# Mutating a minibinder against a P-II nitrogen regulator

The target is a P-II family nitrogen regulator from Enterococcus.

Target sequence: MSYEAIFIIVNKEKLDAVLEAAEKAGSTGGTIIHGRGVGSAVKSKLFDLPIEPEKEIILILSEEEKTAAIVEAVDQEMNAEKDFSGVVFVMPVNETRGLFTK

Starting binder: GKVGNATEPLPLIPDDADVDGDAYFYPTDDPNVEIFEITLTDSDGTTYLLKFKLTWDDDGNLTVDAESEEI

Co-folded model of the target and the binder:
């Protein structure tokens, strides 16, 4: 069984809706990480927002066969309104715990 | 929303249900390149640094380069 790491970056207002979409698509859980911008008033392309809102990151470890469904559901939820509200990307994972550097 | 493409696998990630973390977003001199860092701490107190370079092309496609290490 192979796993992938799904990273979802959204405005705080969208967190609950995105989590629900991921759960309905097969996610069994996730880690919520609170994100903060560092630096000046340069507009971030990551969120394409003129104001620096609070950002939340969801980290989901997904079975490889479930990843596509989870990503599709999350992407649809993030695009449910006319504004751009988030980014999702997937990283294959070599190991799921601290063995790489030791 | 945008769906990014990874160029390399992450070498390491905790799978502990009690993982806690903080993230920071940094602009760079290139408006198409942003840095995204996550610090994760598992239930044993081991801390991991995940560093992502987010690159946007002219069509708006996202490419993600990543590395991780225990710190």
């Amino acid at each position: 069984m192979s796993y992938e790491a799904i990273f979802i970056i959204v405005n705080k207002e969208k967190l609950d809706a995105v989590l629900e979409a991921a759960e309905k698509a097969g996610s069994t859980g996730g880690t919520i990480i609170h994100g903060r911008g560092v630096g000046s008033a340069v507009k971030s392309k990551l969120f394409d927002l003129p104001i620096e809102p609070e950002k939340e990151i969801i980290l989901i470890l997904s079975e490889e066969e479930k990843t596509a469904a989870i990503v599709e559901a999350v992407d649809q939820e993030m695009n449910a309104e006319k504004d751009f509200s988030g980014v999702v990307f997937v990283m294959p994972v070599n190991e799921t715990r601290g063995l790489f550097t030791k | 929303g945008k769906v990014g493409n990874a160029t390399e696998p992450l070498p390491l990630i905790p799978d502990d249900a009690d993982v806690d973390g903080d993230a920071y977003f940094y602009p760079t001199d290139d408006p198409n390149v942003e840095i995204f860092e996550i610090t994760l701490t598992d239930s044993d107190g081991t801390t991991y640094l995940l560093k992502f370079k987010l690159t946007w092309d002219d069509d708006g496609n996202l490419t993600v380069d990543a590395e991780s290490e225990e710190i």

All structures and effects on binding described here are computed predictions, not laboratory measurements.

## 1. K2E/A23L/V64L

Binder K2 touches target F84, A23 makes backbone hydrogen bonds with target H34 and R36, and V64 rests on target F89 and M91. How does mutating all three compare with the baseline, the best design so far?

The variant is predicted to weaken binding, so the starting sequence remains the baseline. E2 trades target F84 for V87, while L64 keeps its partners. L23 pairs with target R36 and V38 instead, displacing a backbone bond from binder F25. The bulkier leucine may disturb the strand pairing.

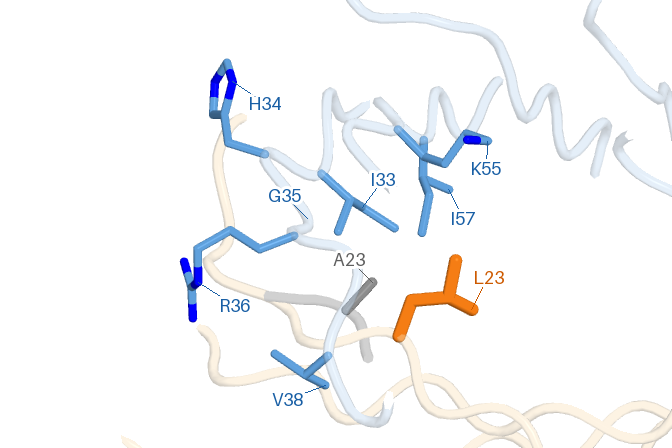
A23L near target H34, R36 and V38, with the old side chain gray, the new one orange and target residues blue. Throughout, dashed lines are the polar contacts of just the one model drawn; the discussion ignores those that don't recur across predictions.

## 2. A23E/F25L/L40I

Beside binder A23 on the same strand, F25 packs against target I9, G35, K55 and I57. Binder L40 touches target I33. What follows when all three change?

Weaker binding is predicted, and the variant is dropped. Its position on the target is too uncertain to assign contacts or a cause.

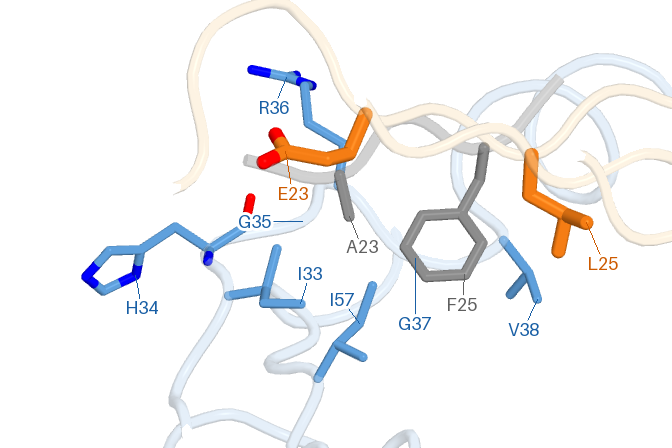
F25L and A23E near target H34, G35, R36 and I57.

## 3. K2S/G4A/N5Y/V19L

In the binder's first strand, K2 pairs with target G86 and V88, G4 pairs with target V88, and N5 has no steady partner. Loop residue V19 touches target T31. What do these mutations do?

They are predicted to strengthen binding, and all four enter the baseline. S2 and L19 retain the pairing and T31 contact, respectively. A4 and neighboring binder A6 gain backbone bonds to target V90, which Y5 also packs against. Longer pairing plausibly helps, since alanine and tyrosine suit a strand better than glycine and asparagine.

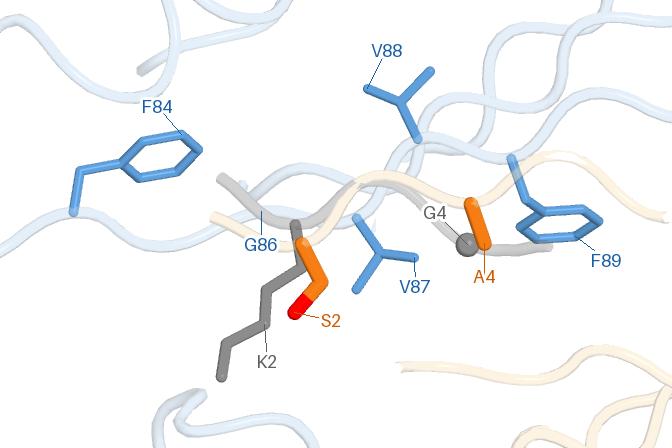
K2S and G4A beside target F84, G86, V88 and F89.

## 4. D15N/Y24E

Binder D15 touches target L61 and bonds to the backbone of target R97. Binder Y24 lies against target R36 and V38. Does relocating a negative charge matter?

This pair is predicted to strengthen binding and is carried forward. N15 adds contact with target F100, and E24 forms a salt bridge with target R36. Removing a charge from hydrophobic surroundings and placing one beside arginine could both help, although the bridge does not persist in later models.

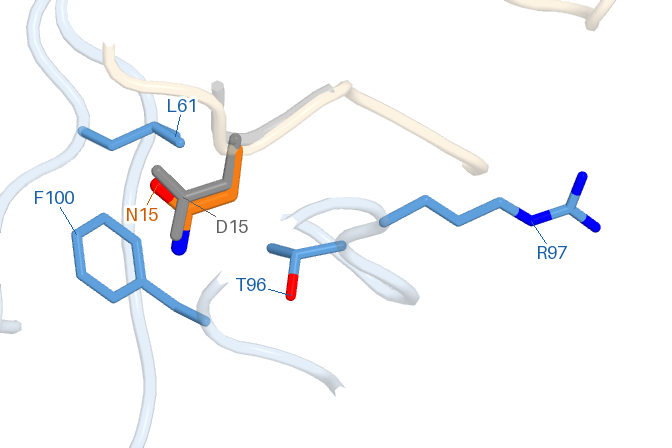
D15N among target L61, T96, R97 and F100.

## 5. P11D/D22E

Binder P11 makes a backbone bond with target E95, and binder D22 forms a salt bridge with target R36. How does this variant fare?

Predicted binding is essentially unchanged, so the baseline stays. D11 adds a hydrogen bond to target N94, while E22 loses the bridge and only grazes target I33 and H34. The effects may cancel, or both may be small.

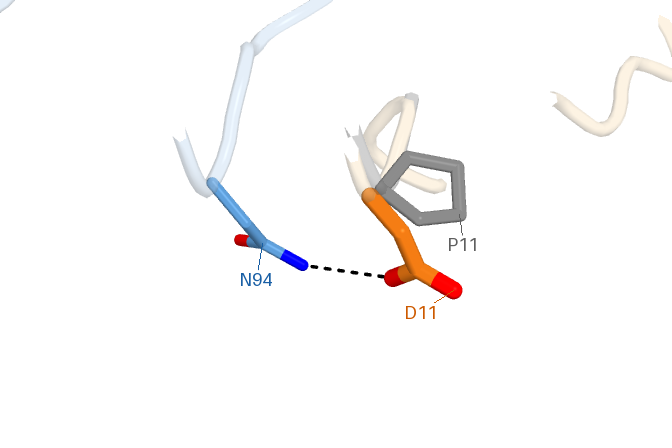
P11D next to target N94.

## 6. L12V/A17P/D22E

Binder L12 packs against target E95 and R97, loop residue A17 has no steady contact, and D22 bridges to target R36. What happens with D22E in this company?

The combination is predicted to strengthen binding and becomes the baseline. V12 keeps only target R97, and E22 again gives up the bridge, but P17 settles against target L99 and F100. Proline may stiffen the loop while covering that hydrophobic tail, and valine suits a strand, though neither is tested alone.

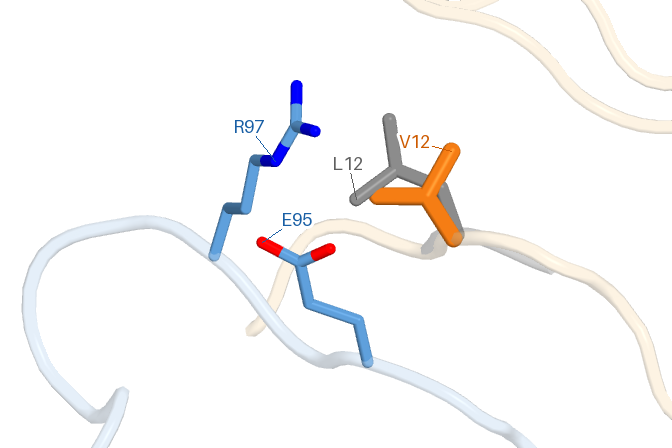
L12V beside target E95 and R97.

## 7. L10M/P17L/L54D/W56P

Binder L10 touches target F7 and M91, P17 touches target L99 and F100, L54 meets target F89, and W56 covers target K45, L46 and V87. What does replacing them do?

It is predicted to weaken binding greatly. M10 keeps its contacts, but L17 only brushes target F100 and P56 has no steady partner. D54 puts a charge against target F89. That mismatch and a proline within a strand are both likely to be costly.

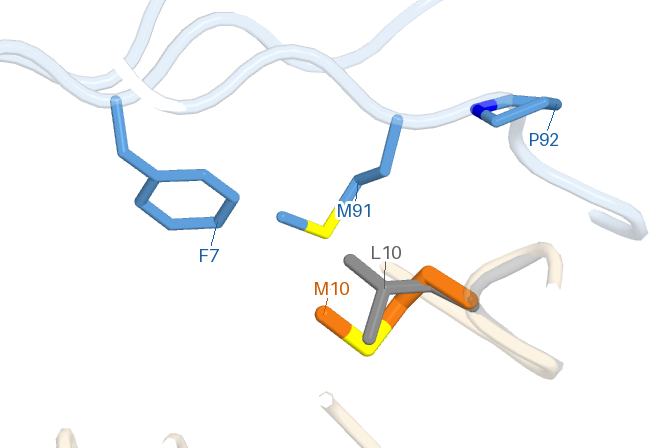
L10M near target F7, M91 and P92.

## 8. Y5L/N15D/F25L/F52H

Binder Y5 now touches target V71 and V90, and N15 meets target L61 and F100. Binder F25 spans target G35, R36, L46, K55 and I57, while F52 rests on target F7 and F89. How do these four mutations play out?

A large loss of binding is predicted. L5 loses target V71, D15 loses target F100, and L25 packs only against target L46 and F47. H52 keeps its neighbors but is more polar. Reduced hydrophobic coverage probably contributes.

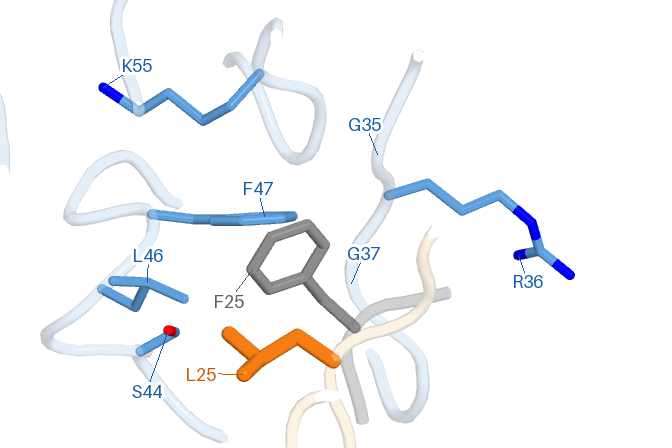
F25L among target G35, R36, L46, F47 and K55.

## 9. Y5M/I13F/N32Y/E34R

Binder Y5 covers target V71 and V90, I13 touches target L59 and V93, N32 grazes target K45, and E34 hydrogen-bonds to target S44. What is the net effect of changing them?

The variant is predicted to weaken binding. F13 reaches target A5, F7 and L61 but leaves L59. M5 loses target V71, Y32 only brushes target S44, and R34 has no steady contact. Binder F25 also loses packing, so any gain from the new ring appears outweighed.

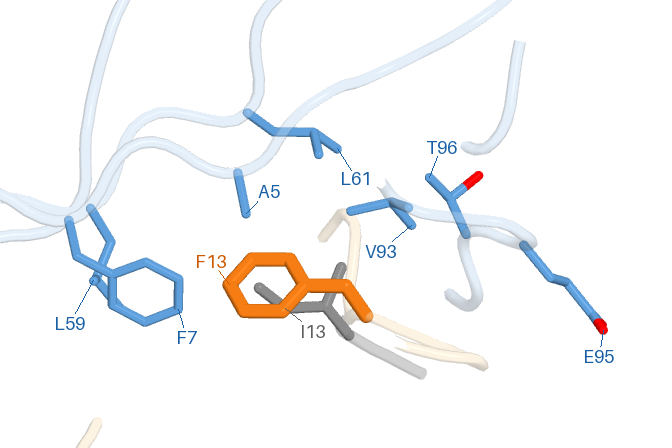
I13F among target A5, F7, L59, L61 and V93.

## 10. P17L/L19Y/F25Y/Y26E

Binder P17 sits on the target's tail, L19 on target T31, F25 between target L46 and I57, and Y26 on target V38. How does the interface respond?

These mutations are predicted to weaken binding sharply. Y19 and E26 keep their partners, but L17 leaves the tail. Y25 exchanges target G35, L46 and I57 for G37 and F47, perhaps because its hydroxyl fits the original site poorly.

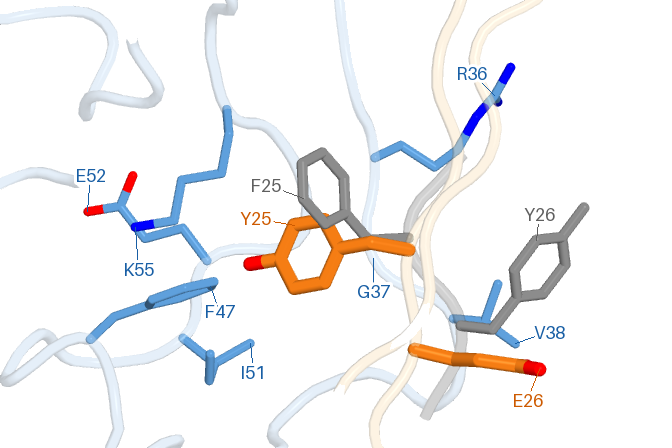
F25Y and Y26E near target R36, G37, V38, F47 and K55.

## 11. E8S/N15R

Binder E8 only skims target M91 and P92, while N15 packs against target L61 and F100. What do serine and arginine bring?

Binding is predicted to stay about level, and neither is kept. S8 remains peripheral. R15 retains the packing and adds a hydrogen bond to target Y3, but loses a backbone bond to target F100, possibly an even trade.

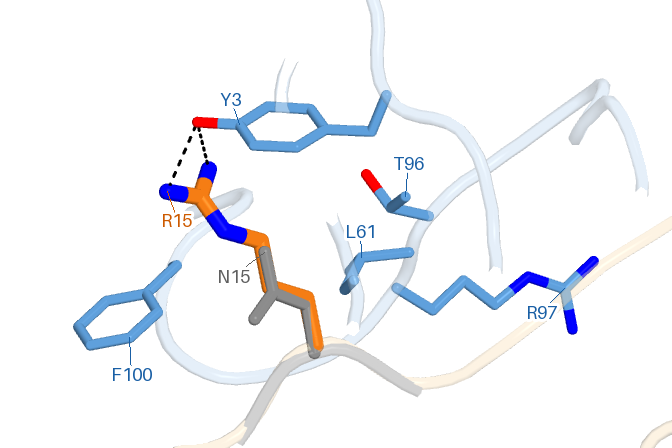
N15R near target Y3, L61, R97 and F100.

## 12. L10M/F25Q

Binder L10 touches target F7 and M91, and F25 lies among target L46, K55 and I57. What happens with two flexible side chains here?

Much weaker binding is predicted. M10 loses target F7, and Q25 keeps its backbone bonds but none of the ring's packing. Strand pairing alone seems insufficient, although L10M may share responsibility.

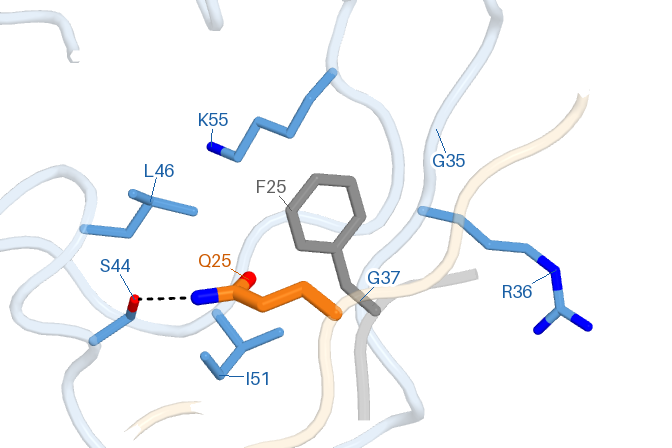
F25Q near target G35, R36, L46 and K55.

## 13. S2E/E24K/E34R

Binder S2 pairs with target G86 and V88, E24 touches target V38, and E34 meets target S44 and L46. How do the altered charges fare?

They are predicted to weaken binding. E2 and K24 keep their contacts, while R34 hydrogen-bonds to target S44 and the K43 backbone but loses L46. Positive charges may be unwelcome near target R36, K43 and K45.

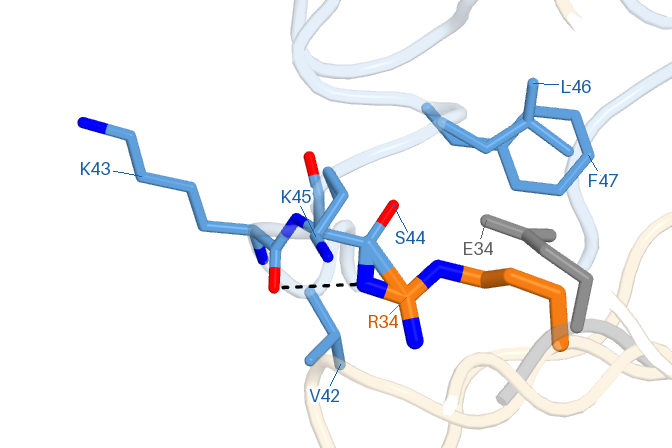
E34R beside target K43, S44, K45 and L46.

## 14. V12W/N15W

Binder V12 touches target R97, and N15 meets target L61 and F100. What do two tryptophans do?

The pair is predicted to weaken binding. W12 adds target E95 and W15 adds target L59 and I60, but the backbone bond to target F100 disappears, as does binder Y48's contact with target R97. The bulky rings may crowd the tail despite touching more of the target.

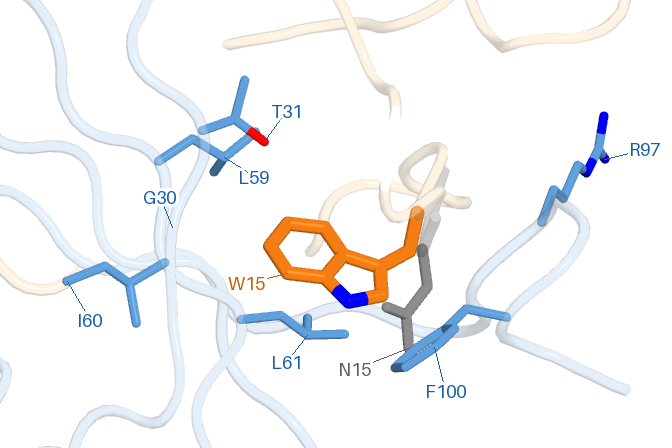
W15, from N15W, among target L59, I60, L61, R97 and F100.

## 15. S2K/Y5N/P11D/P17A

Binder S2 pairs with target G86 and V88, and P11 with target E95. Binder Y5 covers target V71 and V90, and P17 covers target L99 and F100. Where does this set lead?

Predicted binding weakens considerably. K2 keeps its pairing and D11 again bonds to target N94, but N5 scarcely touches target V90 and A17 loses the tail. These two reversions probably surrender useful hydrophobic packing.

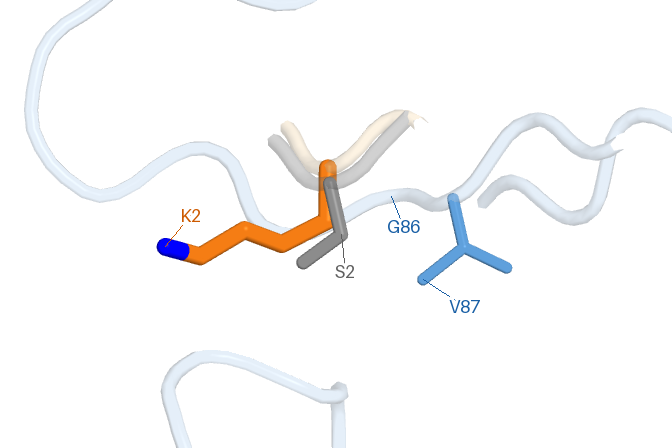
S2K beside target G86 and V87.

## 16. V3G/T7Y/F36L

Binder V3 touches target D75, T7 grazes target P92, and F36 packs against target I9, I57 and F89. What results from resizing all three?

The variant is predicted to weaken binding severely. G3 only brushes target V88, Y7 finds no steady partner, and L36 retains only target I57. Leucine probably underfills the site, and glycine may loosen the first strand.

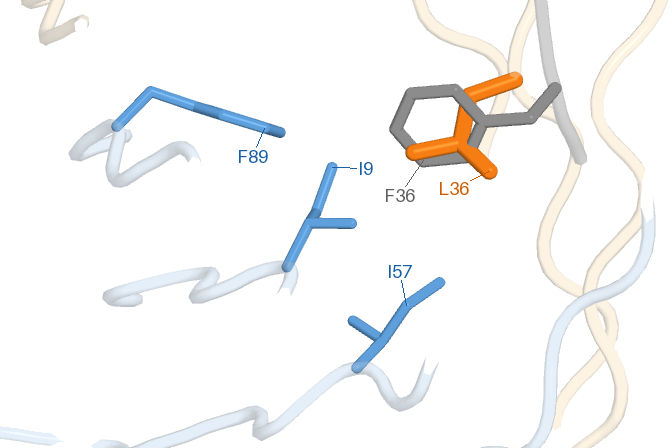
F36L among target I9, I57 and F89.

## 17. F25E/Y48I

Binder F25 has both target R36 and K55 among its neighbors, and Y48 lies against target R97. How do glutamate and isoleucine compare?

They are predicted to weaken binding. E25 shifts to target G37 and V38 without forming a salt bridge, and I48 loses the arginine. Both sites may prefer a flat ring.

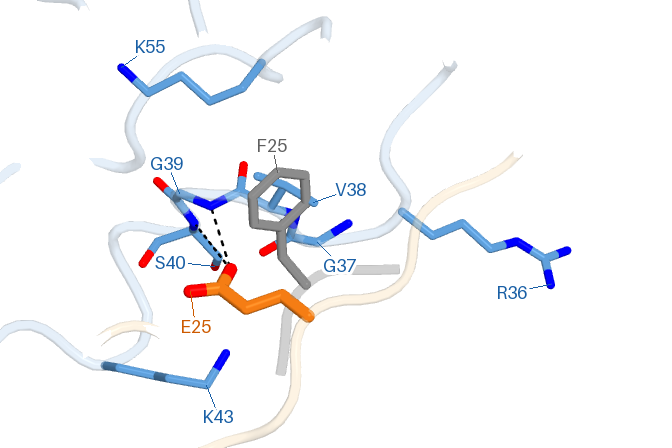
F25E near target R36, G37, V38 and K55.

## 18. D16E/F25L/L50F

Binder D16 skims target L99 and F100, F25 reaches from target L46 to I57, and L50 touches target F7. What if leucine and phenylalanine swap places as D16 lengthens?

Again, weaker binding is predicted. E16 stays peripheral, L25 packs only against target L46, and F50 loses target F7. Shape seems to matter beyond hydrophobicity alone.

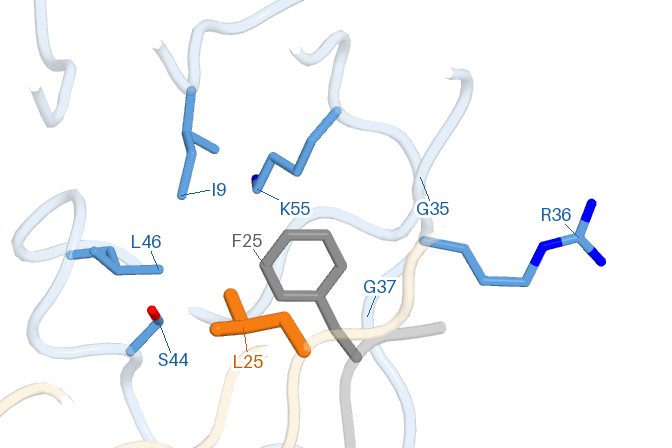
F25L near target G35, R36, L46 and K55.

## 19. E8D/P11L/P31E

Binder E8 grazes target M91 and P92, while P11 and P31 make backbone bonds with target E95 and K45, respectively. What do these loop mutations do?

They are predicted to weaken binding, yet those interactions survive and E31 adds target K43. The contacts do not explain the result, though losing two prolines might loosen the loops.

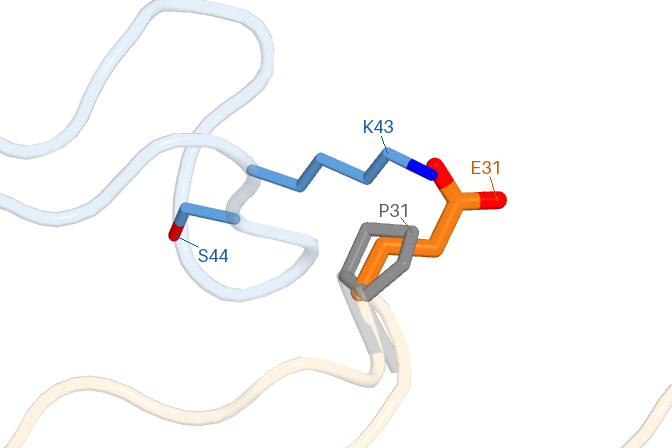
P31E beside target K43 and S44.

## What the predictions favor

Variant 6 is the best overall, with a confidently modelled interface and much stronger predicted binding than the start. It carries K2S/G4A/N5Y/L12V/D15N/A17P/V19L/D22E/Y24E.

Final binder: GSVAYATEPLPVIPNDPDLDGEAEFYPTDDPNVEIFEITLTDSDGTTYLLKFKLTWDDDGNLTVDAESEEI

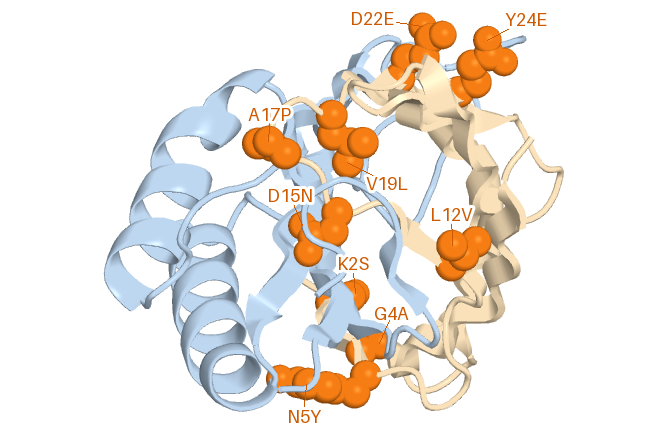
The final complex, with the target pale blue, the binder pale orange and side chains that differ from the start as orange spheres.

The predictions favor backbone pairing along target G86 to F100 and H34 to V38, supported by closely fitting side chains. Because mutations come in groups, individual preferences remain inferences.

On the binder, they favor aromatic F25 against target L46, K55 and I57, and F36 against target I9, I57 and F89. Hydrophobic L10, L50, F52, L54 and W56 cover the surface around target F7, V87, F89 and M91. Strand-compatible A4 and Y5 suit target V90, while I13, N15 and P17 hold the target's tail, with arginine apparently tolerated at 15. Acidic E24 and E34 suit the basic stretch from target R36 to K45.

The changes to avoid are replacing F25, shrinking F36, putting charge against target F89, introducing proline or glycine into strands, crowding the tail with tryptophans, and removing the loop prolines, especially P17.